Side-chain recognition between a minibinder and a HicB-like antitoxin

The target was a HicB-like antitoxin domain-containing protein, with this sequence: MYIMKRKYKVSVIVEHDKDGYFAFSPELQGCYTQGDTYEEVMANIKDAIKLHLEDRLESGEVIPEINSVCLASLEVEV

The starting design was a 67-residue minibinder: QRLREALKSLEKFKAALESGNESVLAAAGSIVARKLPELAEEIVEKLKEAGFPKRIYERVYREFVNQ

Co-folded model of the target and the binder:
Amino acid sequence: MYIMKRKYKVSVIVEHDKDGYFAFSPELQGCYTQGDTYEEVMANIKDAIKLHLEDRLESGEVIPEINSVCLASLEVEV
Amino acid sequence: QRLREALKSLEKFKAALESGNESVLAAAGSIVARKLPELAEEIVEKLKEAGFPKRIYERVYREFVNQ
Repeated sequence: MYIMKRKYKVSVIVEHDKDGYFAFSPELQGCYTQGDTYEEVMANIKDAIKLHLEDRLESGEVIPEINSVCLASLEVEV
Repeated sequence: QRLREALKSLEKFKAALESGNESVLAAAGSIVARKLPELAEEIVEKLKEAGFPKRIYERVYREFVNQ
């Protein structure tokens, strides 16, 4: 028997440096992974997101809904 | 229900450790740390032993151990 599953929209931030690719989802505390290529880390973060979403749904937690995400740079004087 | 959920999360983390599945190991460990904060330090140690970058295991430490 197939059970329909809801699709969820979550953000992914990817960082790249000399050590490789790192990705995380800011809406899901603890949701991070790493990979050697962009394609690998995107596949890995998708798996990590699924793991976190499944855990939260099984626990009855509310999954944050977002309509838009904005990235901005600010200059702040200290 | 909470015990069953905690055991399930521990099983997933243990399986990732045993298989060397580094792609989800940190994510599985953080789920355990969220459900069982008293294990958070041990989770960090296991990530270090698995060779995870300092960037990752220090983030787990900061988020789940020193709250």

The site on the target combined a strand surface bearing Phe22, Phe24, Tyr32 and Gln34, a loop containing Gln29 and Gly30, and a helical face bearing Ala48, Leu51, His52, Asp55 and Arg56. Nothing was tested at the bench, so all structures and effects on binding were model predictions. Each round mutated the current lead, beginning with the starting design, for which no reliable bound pose was found.

1. Scoring of A27S with I31L, both in the binder's second helix, placed the variant about level with the starting design in predicted binding. One mutation added a hydroxyl and the other moved a hydrophobic branch, but the pose remained uncertain and neither was kept.

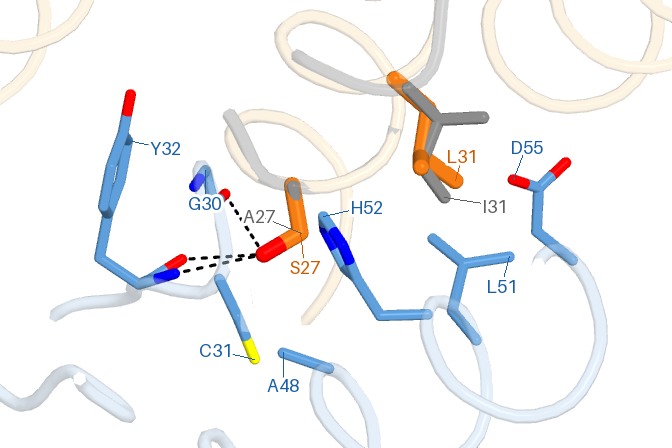
A27S and I31L with target Tyr32, Ala48, Leu51 and His52, showing old side chains in gray, new ones in orange and target residues in blue. Throughout, dashed lines are the polar contacts of just the one model drawn; only those that persist from model to model count as bonds in the text.

2. The E5D variant was predicted to keep roughly the affinity of the starting design. This mutation shortened an acidic side chain in the first helix. There were still no dependable contacts to interpret, and the binder retained Glu5.

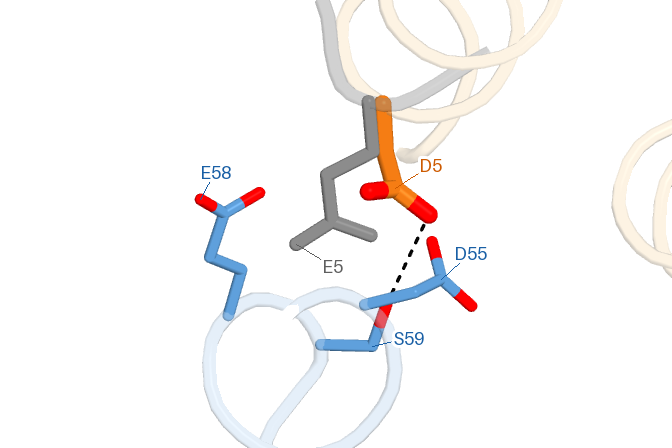
E5D with target Asp55, Glu58 and Ser59.

3. Under K35Y, modelled affinity held about steady. Trading a positive charge for an aromatic ring in the second helix left the binder's placement unresolved, and the starting design remained the current lead.

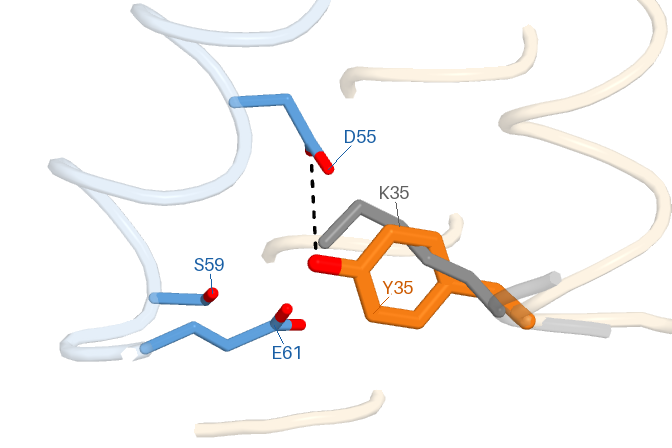
K35Y with target Asp55, Ser59 and Glu61.

4. Versus the current lead, S30G was predicted to bind better, and it was adopted. A credible pose emerged, with the new glycine in the second helix just grazing the target's Gly30 and His52. Since the glycine itself made so little contact, the likely benefit was clearance for the helix to approach the target.

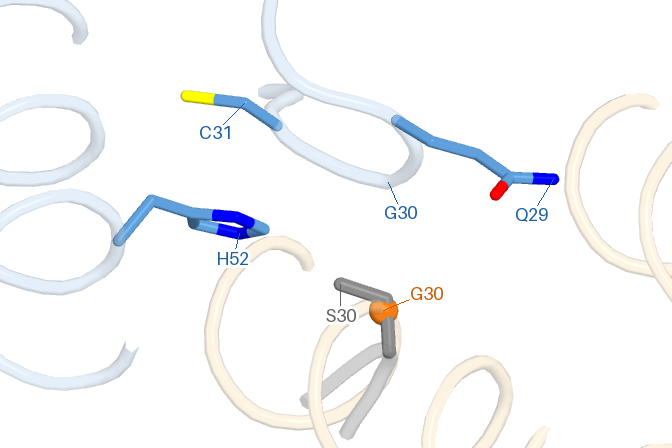
S30G with target Gln29, Gly30 and His52.

5. For the G30I variant, computed affinity declined. The light contact with target Gly30 and His52 gave way to an uncertain pose. With neither serine nor isoleucine yielding a defined complex, this position appeared to have little room for any side chain, and glycine stayed.

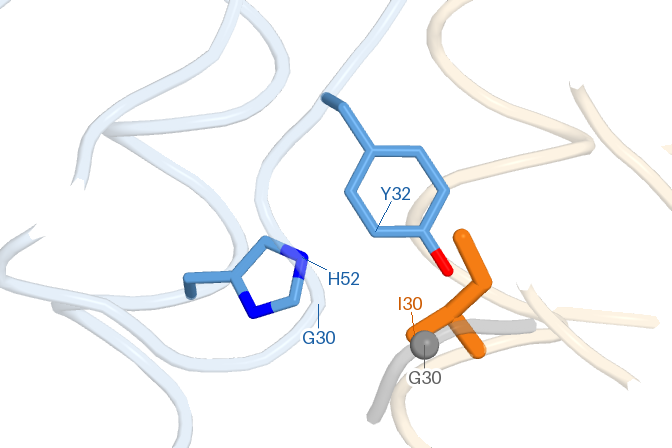
G30I with target Gly30, Tyr32 and His52.

6. Scoring of I31L with R59Y put predicted binding below that of the current lead, and both were set aside. Leucine kept isoleucine's contacts with target Leu51, His52 and Asp55. In the fourth helix, tyrosine reached target Phe22 and Tyr32 but missed Phe24, which arginine had also covered. Binder Glu63 lost its hydrogen bond to target Tyr32. New contacts elsewhere, including a salt bridge from binder Lys35 to target Glu61, evidently did not compensate, though neither mutation could be blamed alone.

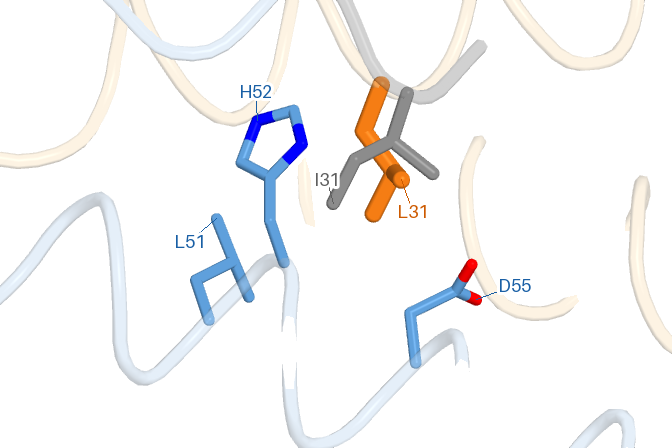
I31L with target Leu51, His52 and Asp55.

7. The A27R variant was predicted to lose a great deal of affinity and was discarded. Binder Ala27 had rested against target Ala48, with its backbone hydrogen-bonded to target His52. With arginine, the complex could no longer be placed reliably, suggesting that a long, charged side chain did not fit where the two helices met.

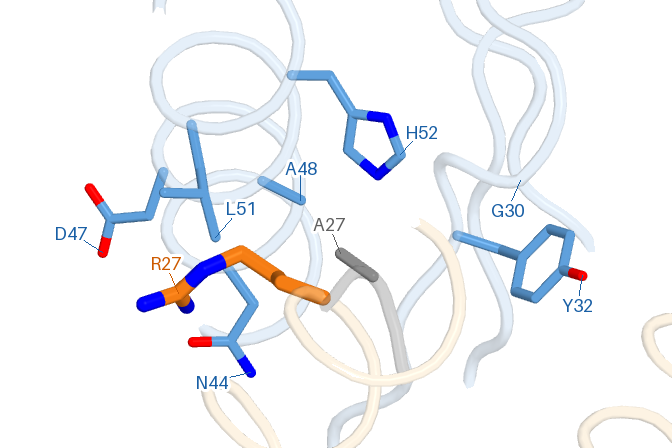
A27R with target Tyr32, Ala48, Leu51 and His52.

8. Under V60M, predicted affinity went up, giving a new lead. Both residues lay against target Tyr32 from the binder's fourth helix, so a change of partner did not explain the gain. The longer, more flexible methionine may have fitted the aromatic ring more closely.

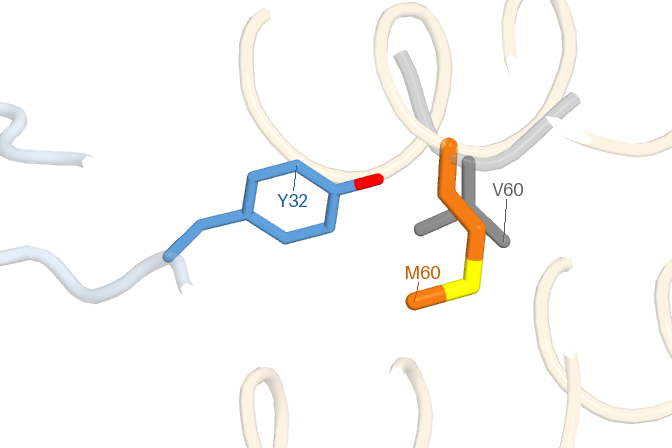
V60M with target Tyr32.

9. Versus the current lead, V24I with A28K bound better in the model, and both were carried forward. In the loop before the second helix, Val24 had touched target Asp47, whereas Ile24 met the nonpolar target Ala48. Binder Lys28 lay against target Leu51, which alanine had scarcely reached. Binder Arg34 and Ile56 gained contacts with target Arg56 and Tyr32, respectively, while binder Lys12 lost a salt bridge to target Glu58. Fuller nonpolar packing was a plausible cause, but the credit could not be divided.

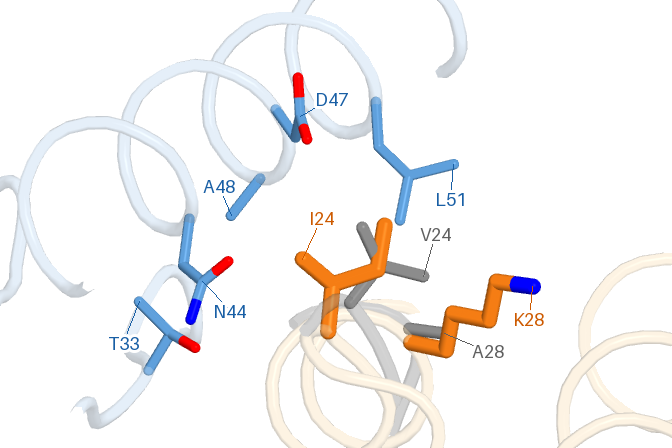
V24I and A28K with target Asp47, Ala48 and Leu51.

10. For the R34K variant, predicted affinity was little changed, and the lead stood. Like arginine, lysine in this second-helix position formed a salt bridge with target Glu61 while lying against the like-charged target Arg56. An added contact between binder Ile56 and target Gln34 brought no clear benefit.

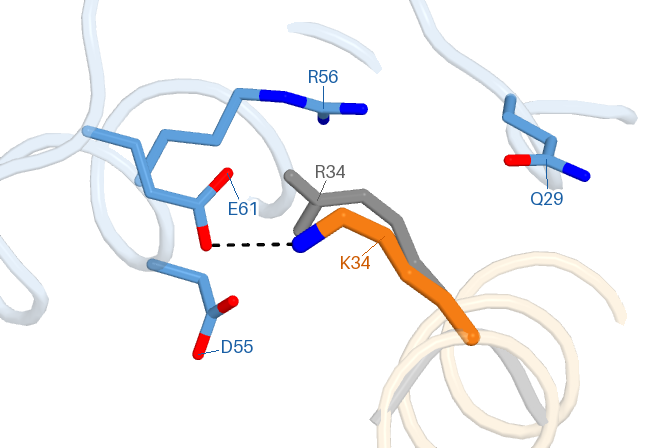
R34K with target Arg56 and Glu61.

11. Scoring of I31M left predicted binding about level with the current lead. Methionine covered the same target residues, Leu51, His52 and Asp55, and binder Ile24 picked up target Asn44. The patch seemed to accept differently shaped hydrophobic side chains, and the mutation was not kept.

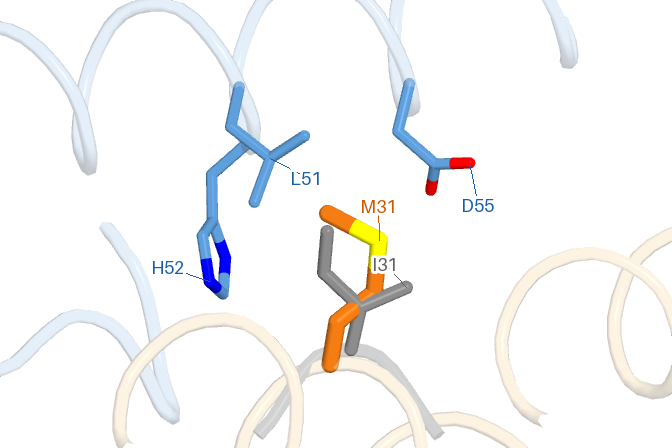
I31M with target Leu51, His52 and Asp55.

12. The R34T variant was expected to retain about the same affinity, and it was not adopted. Threonine only brushed target Gln29, giving up both the salt bridge to target Glu61 and the contact with target Arg56. Relief from charge repulsion may have offset the lost attraction, or the position may simply have contributed little.

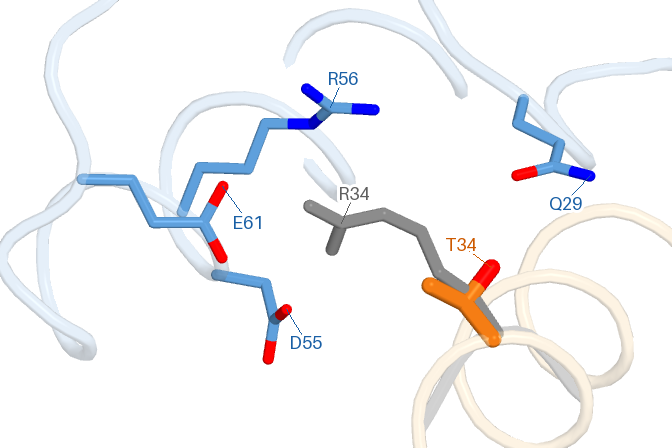
R34T with target Gln29, Arg56 and Glu61.

13. Under A27T with F64W, modelled affinity fell steeply, and both were rejected. Binder Thr27 hydrogen-bonded to the backbone of target Gly30 and Tyr32 and touched target Ala48 and Leu51, but lacked alanine's backbone bond to target His52. In the fourth helix, tryptophan met target Gly30 and Tyr32, where phenylalanine had met Gln29 and Gly30. Binder Arg59 gained target Phe22, but binder Pro53 left it, and binder Ile56 left target Tyr32 and Thr33. Added bulk at either position may have shifted the binder on the strands.

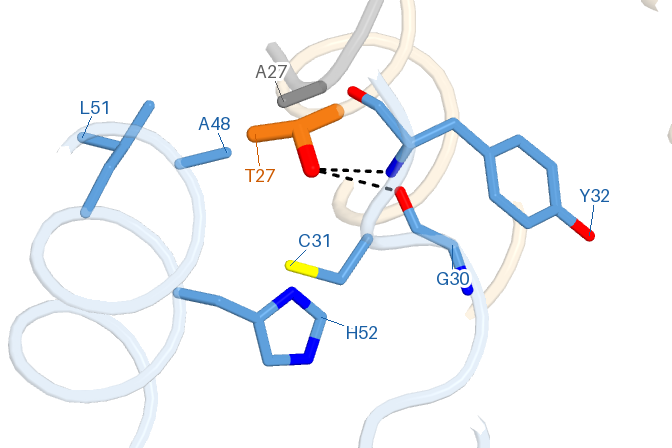
A27T with target Gly30, Tyr32, Ala48 and His52.

14. Versus the current lead, R55K was predicted to bind about equally well, so arginine stayed. Lysine preserved this fourth-helix position's salt bridges to target Glu15 and Asp17 and its packing on target Phe22, while binder Ile56 gained target Gln34. Either long, positive side chain appeared to suit the acidic pair.

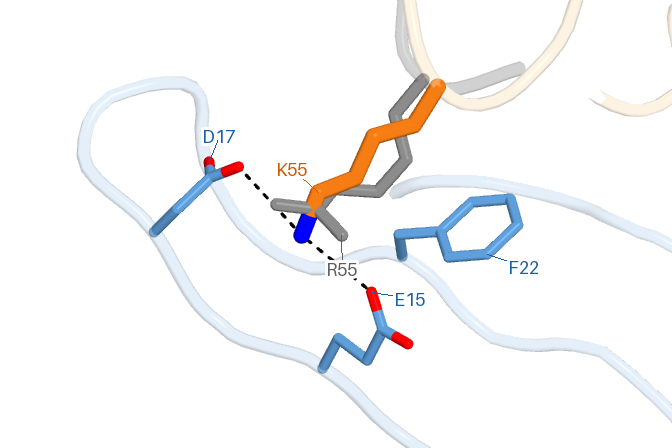
R55K with target Glu15, Asp17 and Phe22.

15. For the A27L variant, computed affinity dropped sharply, and alanine was retained. Its contacts with target Ala48 and His52 were replaced by an unresolved pose. Because uncharged leucine fared much as arginine had, size was the likelier obstacle.

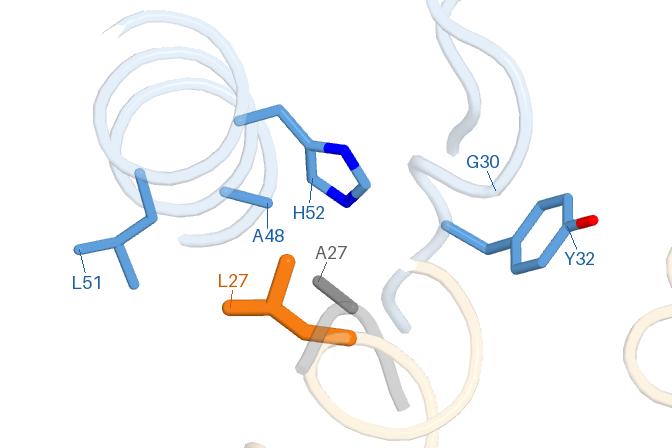
A27L with target Tyr32, Ala48 and His52.

16. Scoring of I31L with P53A placed predicted binding above that of the current lead, and both were kept. Binder Leu31 again covered target Leu51, His52 and Asp55. In the loop before the fourth helix, Ala53 preserved proline's contact with target Phe22 and added a backbone hydrogen bond to target Gln34. Binder Ile24 also reached target Asn44. Removing proline frees a backbone NH and relaxes a loop, which could explain the new bond, but P53A was never tried alone.

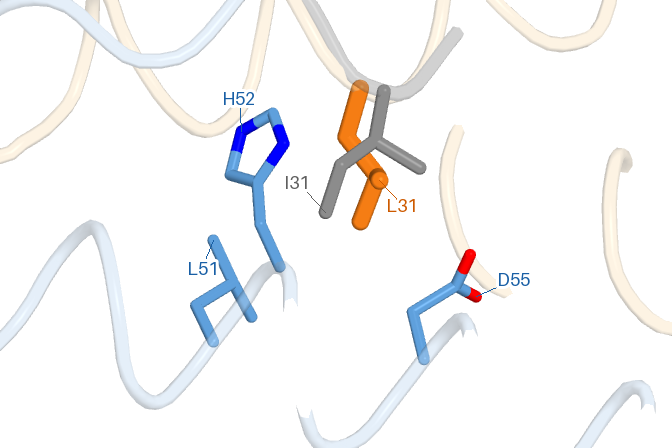
I31L with target Leu51, His52 and Asp55.

The best design overall carried V24I, A28K, S30G, I31L, P53A and V60M. It had a confidently modelled interface and was predicted to bind far better than the starting design.

Its sequence was: QRLREALKSLEKFKAALESGNESILAAKGGLVARKLPELAEEIVEKLKEAGFAKRIYERMYREFVNQ

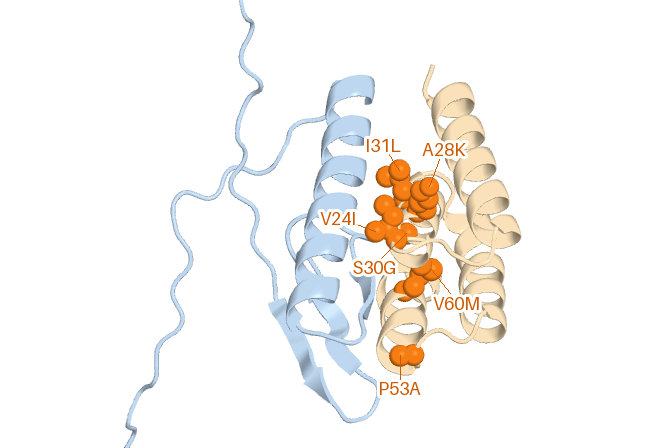
The final complex, with the target in pale blue, the binder in pale orange and side chains that differ from the start as orange spheres.

Against this target, the predictions favored a binder whose second helix could approach closely, with glycine at position 30 and alanine at 27. In the final model, the backbone of binder Ala27 bonded to target Tyr32 and His52. Around this tight spot they favored nonpolar packing on target Ala48 and Leu51, supplied by binder Ile24, the stem of Lys28 and a hydrophobic residue at 31.

On the strand surface, the favored binder brought Ile56, Arg59 and Met60 against the target's aromatic residues, with Glu63 hydrogen-bonded to target Tyr32 and Phe64 on the neighboring loop. Binder Ala53 offered its backbone to target Gln34, and either arginine or lysine at binder position 55 complemented target Glu15 and Asp17. The salt bridge from binder position 34 appeared dispensable. The clearest thing to avoid was bulk at binder positions 27 and 30, while R59Y and F64W warranted caution, each having appeared only in a pair predicted to weaken binding.